Client: How does a binder grip a site that mixes exposed tryptophans and aliphatic side chains with polar and positively charged groups? My target is an SH3 domain-containing protein from Micrococcales, possibly just one domain of it, and my binder is a nanobody.

Target: MAIEQVPLREQAHSLGPAQYGTPVHQAAEPLPVSAWIHTRTGHHHVVGVAVAWTSKAARIRYTDDHGREGYAWVWANAVTRR

Starting nanobody: QVQLVESGGGLVQPGGSLRLSCAASGSISSISFMGWYRQAPGKQRELVAHINTGGDTDYADSVKGRFTISRDNAKNTVYLQMNSLKPEDTAVYYCNERKGFRPDSRGYMVLGEQSWGQGTQVTVSS

Computed backbone of the complex, before any changes:
Amino acid sequence: MAIEQVPLREQAHSLGPAQYGTPVHQAAEPLPVSAWIHTRTGHHHVVGVAVAWTSKAARIRYTDDHGREGYAWVWANAVTRR
Amino acid sequence: QVQLVESGGGLVQPGGSLRLSCAASGSISSISFMGWYRQAPGKQRELVAHINTGGDTDYADSVKGRFTISRDNAKNTVYLQMNSLKPEDTAVYYCNERKGFRPDSRGYMVLGEQSWGQGTQVTVSS
């Protein structure tokens, strides 16, 4: 069988617990959002849902360009409601 | 309501520097983030830099190492020091503030309000 090459996943930079803070709320219903994420290739505007949040950050579930699910904590200022 | 007044834009040669200022007034105690966005003709408005009340900063990759955001709490003002300017930095720069996320009475996530300045033009041209 041939080994197919899949492009490396563009790993989003995600805030750690010391940055996103407390309390962490789980979203009762995932909220449709757009967000800017950072990867090693730069800024990407993604569409997804907020699944958790604090007063200053949200955890975004999004789909990358290859249909793979990604998660990243991002600052609130990077998030816009859809 | 928060009012934002930008200043410091202008025309500058490549390699030059500018310092943008954004003074906030009004209901400023609830501000969570202040920062700068920019919009070049024909492009989407993009984040340049922001700073929160805890002093955490974030920058667009294209400006890291060249731009620095800072704040003066006594003046309720944020600054963007822009060094080593390039023609691709040409844009209208907008100051922005945003309130933090809050729960509503049912505990659902509510995105905070935000305010925008009028914009200041930065042109980098030889």

Consultant: It has to cover the greasy surface while giving any buried polar group a partner. The structures here are computed rather than measured, and each replacement's effect is inferred from how a predictive model rates the interface. Numbering runs sequentially along each chain, without an antibody scheme. Each mutant is compared with the reference, the best design so far.

Client: What does F101L do in CDR3?

Consultant: It is predicted to weaken binding. The phenylalanine lies against the target's W53, S55, A57, A58, A76 and V79. Leucine keeps the backbone hydrogen bond to S55 but loses A57, A58 and V79, which suggests it is too small to fill this hydrophobic patch.

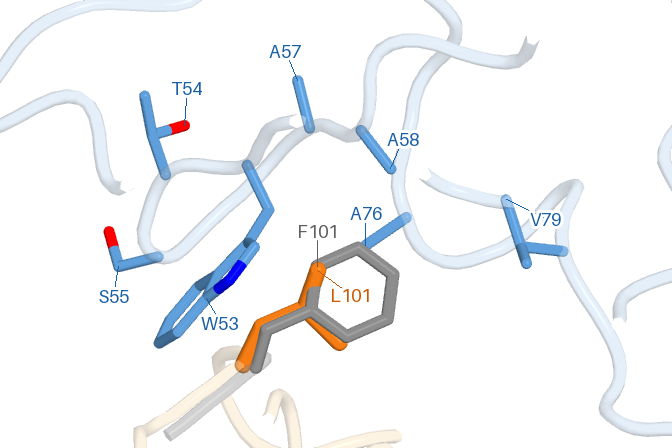
F101L beside target W53, S55, A57, A58, A76 and V79, with the old side chain gray, the new one orange and target residues blue. These views use one predicted model apiece and draw its polar contacts as dashes; only those that persist from model to model count as bonds in the text.

Client: And S32G, in CDR1?

Consultant: Predicted binding weakens. Serine only grazes the target's K56, and glycine makes no lasting contact. The binder gains contacts with target L31 and T80 elsewhere, so the interface hardly explains the decline. Glycine may loosen the loop.

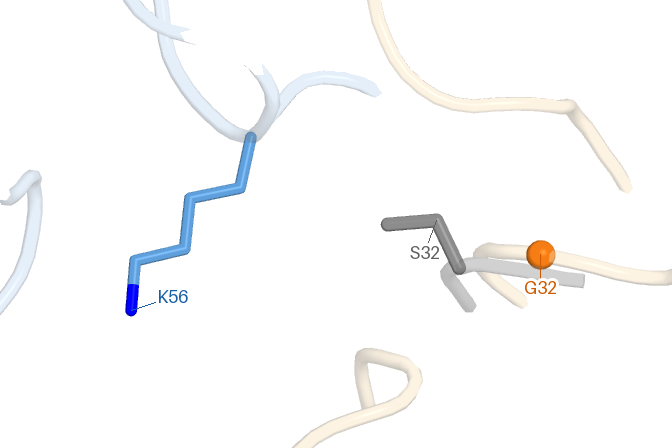
S32G with target K56.

Client: What about M109K, in CDR3?

Consultant: That is predicted to weaken binding greatly, and the mutant has no reliable placement on the target. Methionine nestles against target L31, A50 and W53. Lysine is similarly long and flexible, but its charge is probably costly among those nonpolar groups.

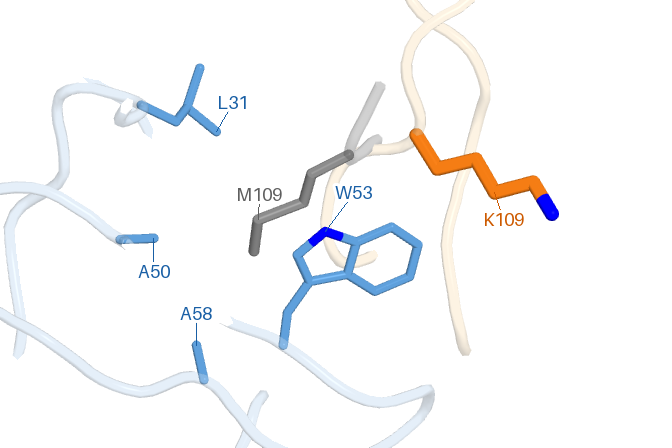
M109K, laid onto the earlier design's pose, with target L31, A50, W53 and A58.

Client: How does R98I fare in the same loop?

Consultant: Expect much weaker binding, with no dependable model of the complex. Arginine rests on the target's A76 and N77 and hydrogen-bonds to the backbone of V79. Isoleucine is shorter and has no side-chain donor, a likely reason for the loss.

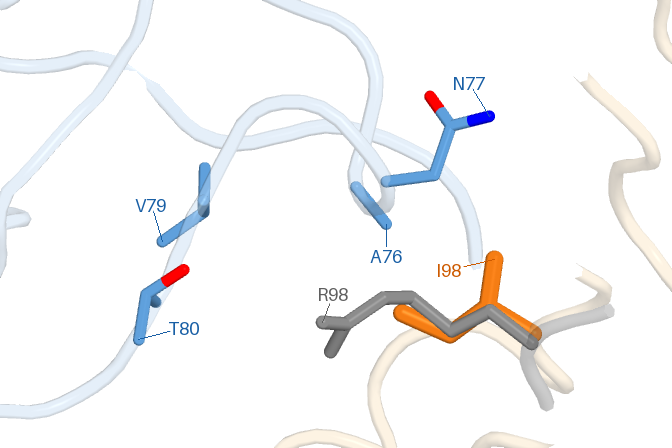
R98I with target A76, N77, V79 and T80.

Client: What happens with F33M, in CDR1?

Consultant: The prediction is weaker binding. Phenylalanine covers the target's K56, W75, A76 and N77, and methionine retains all but K56. A broad, flat ring seems to span this surface better than a slender chain.

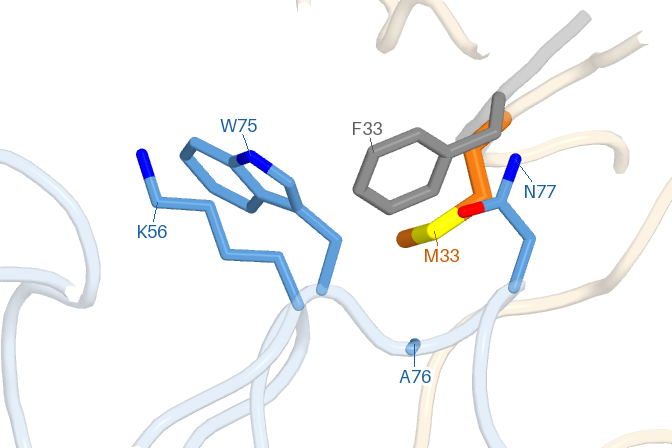
F33M with target K56, W75, A76 and N77.

Client: And L111P, in CDR3?

Consultant: It is predicted to weaken binding severely, leaving the nanobody's position uncertain. Leucine lies along the target's V79, T80 and R81. Proline has less reach and constrains the backbone, and either could be responsible.

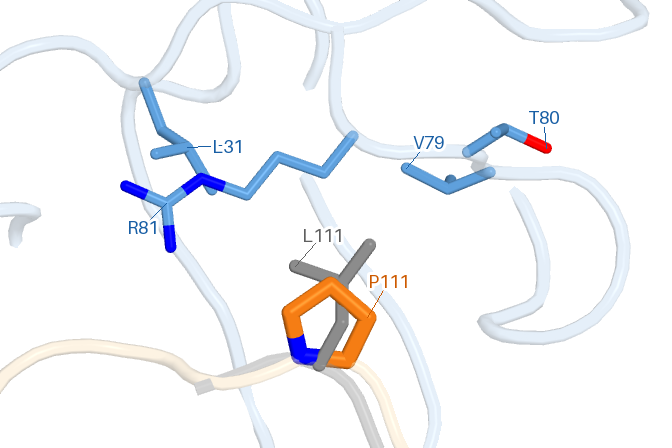
L111P with target L31, V79, T80 and R81.

Client: What does F33D do?

Consultant: Predicted binding falls sharply, and no convincing complex emerges. Aspartate might seem a partner for the target's K56, but it replaces the ring covering W75 and A76 with a small, charged group. Alongside F33M, this suggests that nonpolar coverage matters here, with a ring providing it best.

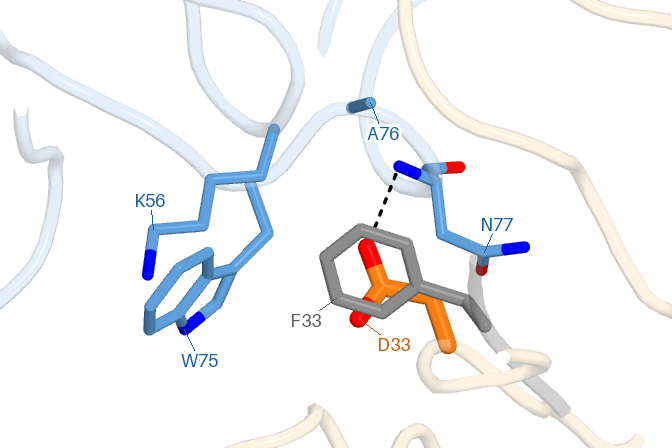
F33D with target K56, W75, A76 and N77.

Client: How about Y108W, in CDR3?

Consultant: This replacement is predicted to weaken binding. Tyrosine sits against the target's A28, whereas tryptophan merely brushes A28, E29 and W53. The larger ring apparently finds no snug fit.

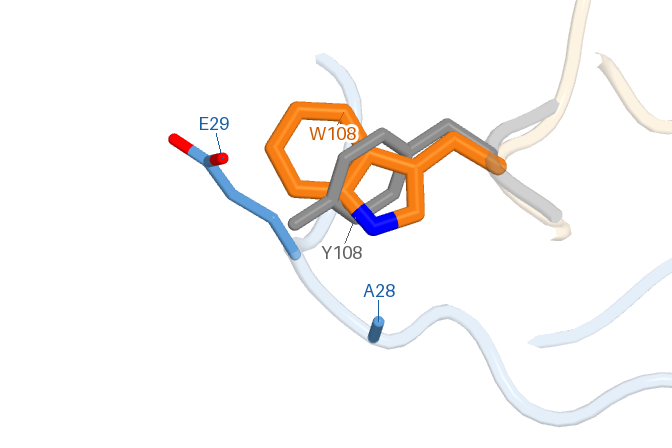
Y108W with target A28 and E29.

Client: And S29F, in CDR1?

Consultant: Binding is expected to weaken. Neither side chain stays in touch with the target. Elsewhere, binder L111 takes over from M109 against target L31, and binder M34 gains a backbone hydrogen bond to target N77. These shifts offer no clear explanation.

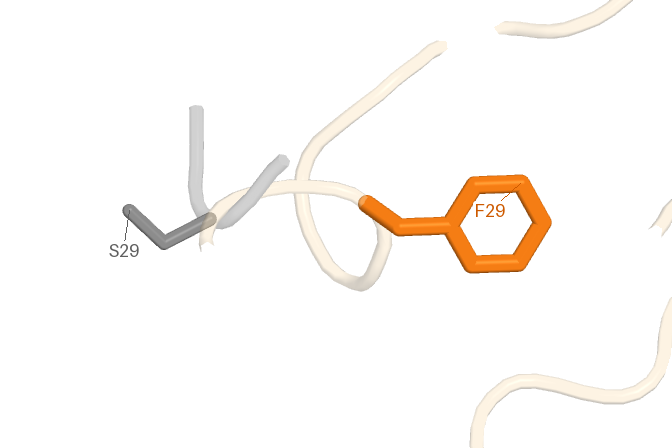
S29F, with the old binder laid onto the new pose and no target residue close enough to draw.

Client: What comes of G100N, in CDR3?

Consultant: It is predicted to strengthen binding, so this mutant becomes the reference. Glycine scarcely reaches the target's S55, while asparagine settles against it, a plausible match of small polar groups. Further away, binder L47 meets target A78, and binder D58 and Y59 gain contacts with target H38, so the benefit may not be purely local.

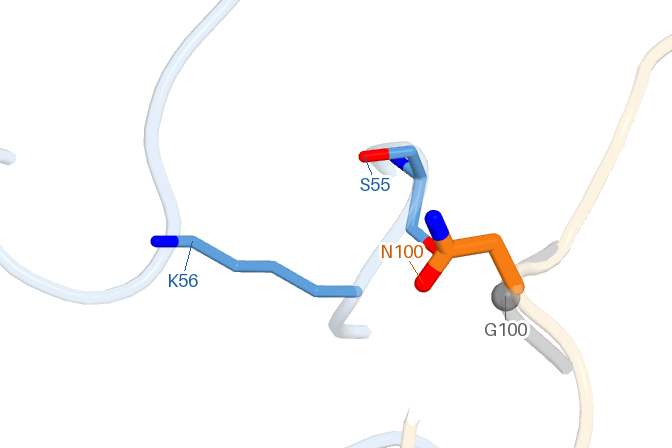
G100N with target S55 and K56.

Client: With N100 in place, what does R98Y do?

Consultant: Far weaker binding is predicted, without a trustworthy bound arrangement. In this reference, arginine hydrogen-bonds to the backbones of both A76 and V79 on the target. Tyrosine is bulky and can donate a hydrogen bond, yet it serves no better than isoleucine. The site seems to need arginine's flexible reach and multiple donors.

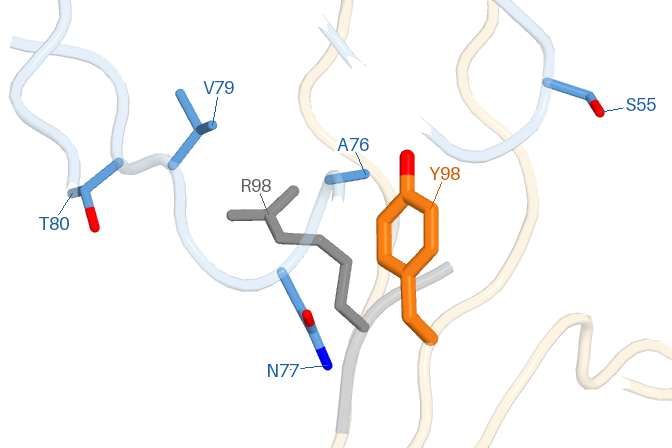
R98Y with target S55, A76, N77, V79 and T80.

Client: And G54D, in CDR2?

Consultant: Predicted binding strengthens, and the reference now carries G100N+G54D. Glycine has no persistent contact, but aspartate forms a salt bridge with the target's K56. That seems to outweigh the loss of binder D58's contact with target W75 and of the hydrogen bonds from binder Y59 to target H38 and binder R98 to target A76. Unlike F33D, it adds a charge without sacrificing a ring.

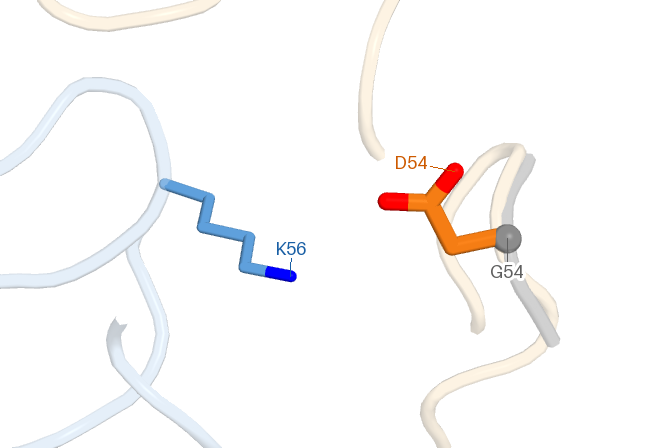
G54D with target K56.

Client: What about Y108T?

Consultant: Predicted binding is essentially unchanged, so the reference keeps tyrosine. Threonine gives up the target's A28 and only skims W53. The A28 contact therefore looks dispensable, and tryptophan's earlier penalty may reflect its bulk.

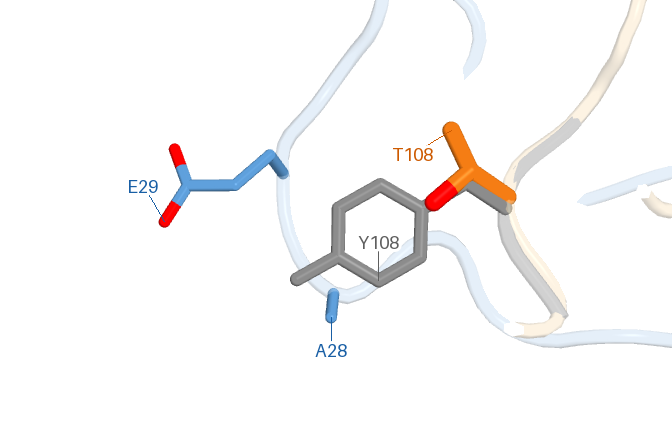
Y108T with target A28 and E29.

Client: How does G35D fare, in CDR1?

Consultant: It is predicted to weaken binding drastically, with no well-defined docking. Glycine just touches the target's N77, which is surrounded by binder Y37, H50, N96 and R98. Aspartate probably crowds that polar cluster or buries a charge in it.

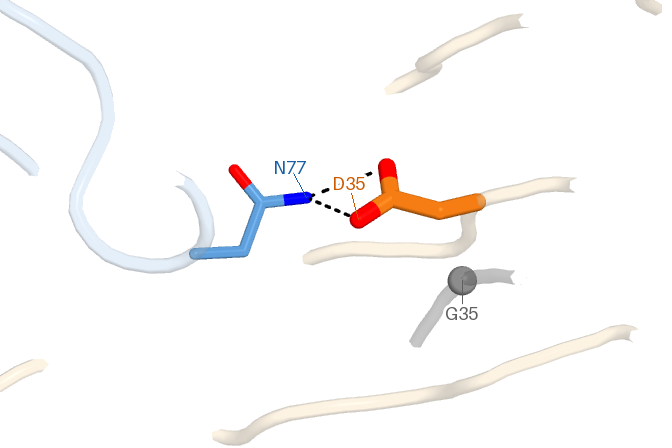
G35D with target N77.

Client: And Q114S, in CDR3?

Consultant: Weaker binding is the prediction. Glutamine lightly touches the target's N77, V79 and T80, and the shorter serine holds none of them. Binder H50 gains a hydrogen bond to N77, but framework Q44 and L47 lose target H45 and A78, respectively. Glutamine's reach may help seat the whole nanobody.

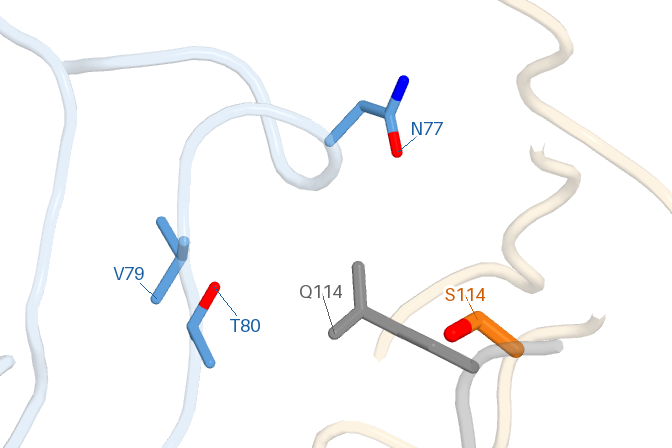
Q114S with target N77, V79 and T80.

Client: What does E113P do, next door?

Consultant: That is predicted to weaken binding. Neither residue holds a contact with the target. Binder D58 regains target W75, while binder Q44 loses target H45 and binder H50 loses target A78. Proline may reshape the base of CDR3, though the contacts cannot establish that.

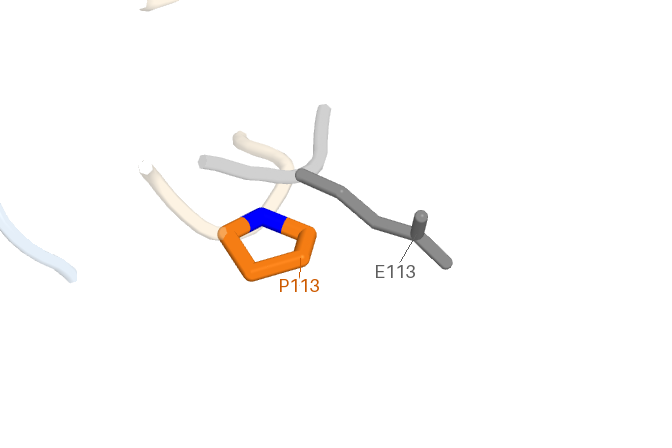
E113P, with no target residue close enough to draw.

Client: Which design comes out best overall?

Consultant: G100N+G54D is predicted to bind more strongly than the start, although its modelled interface carries only moderate confidence.

Final nanobody: QVQLVESGGGLVQPGGSLRLSCAASGSISSISFMGWYRQAPGKQRELVAHINTDGDTDYADSVKGRFTISRDNAKNTVYLQMNSLKPEDTAVYYCNERKNFRPDSRGYMVLGEQSWGQGTQVTVSS

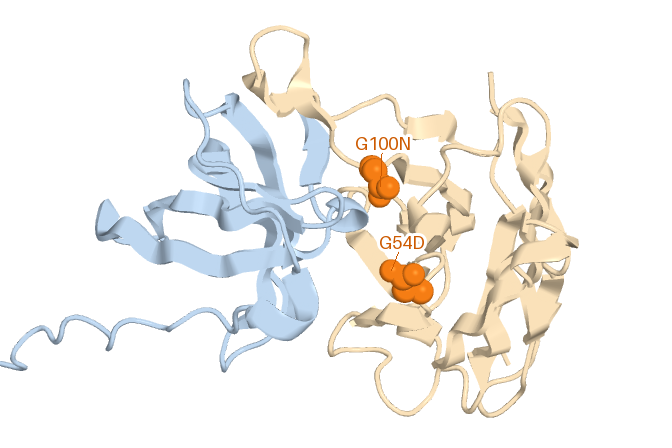
The whole final complex, with the target pale blue, the binder pale orange and side chains that differ from the start as orange spheres.

Client: What does this target want from a binder?

Consultant: The predictions favor nonpolar coverage from the binder's aromatic F101 over target W53 and A76, aromatic F33 over W75, uncharged M109 against L31, A50 and W53, and aliphatic L111 along V79 and R81. They also favor arginine at binder position 98 to reach the target's V79 backbone, glycine at 35 beside N77, and a long polar side chain at 114. The gains come from asparagine at 100 against target S55 and aspartate at 54 opposite K56. Framework contacts around target W36, H38, H43 and H45 extend the modelled interface, but no replacement tests them directly.

On the binder, the predictions argue against charge at 33, 35 or 109, trading away the rings at 33 and 101, and proline at 111 or 113. Position 108 tolerates a smaller side chain, but a larger one is disfavored. Even positions with little or no target contact, such as 29 and 32, cannot be assumed free to change.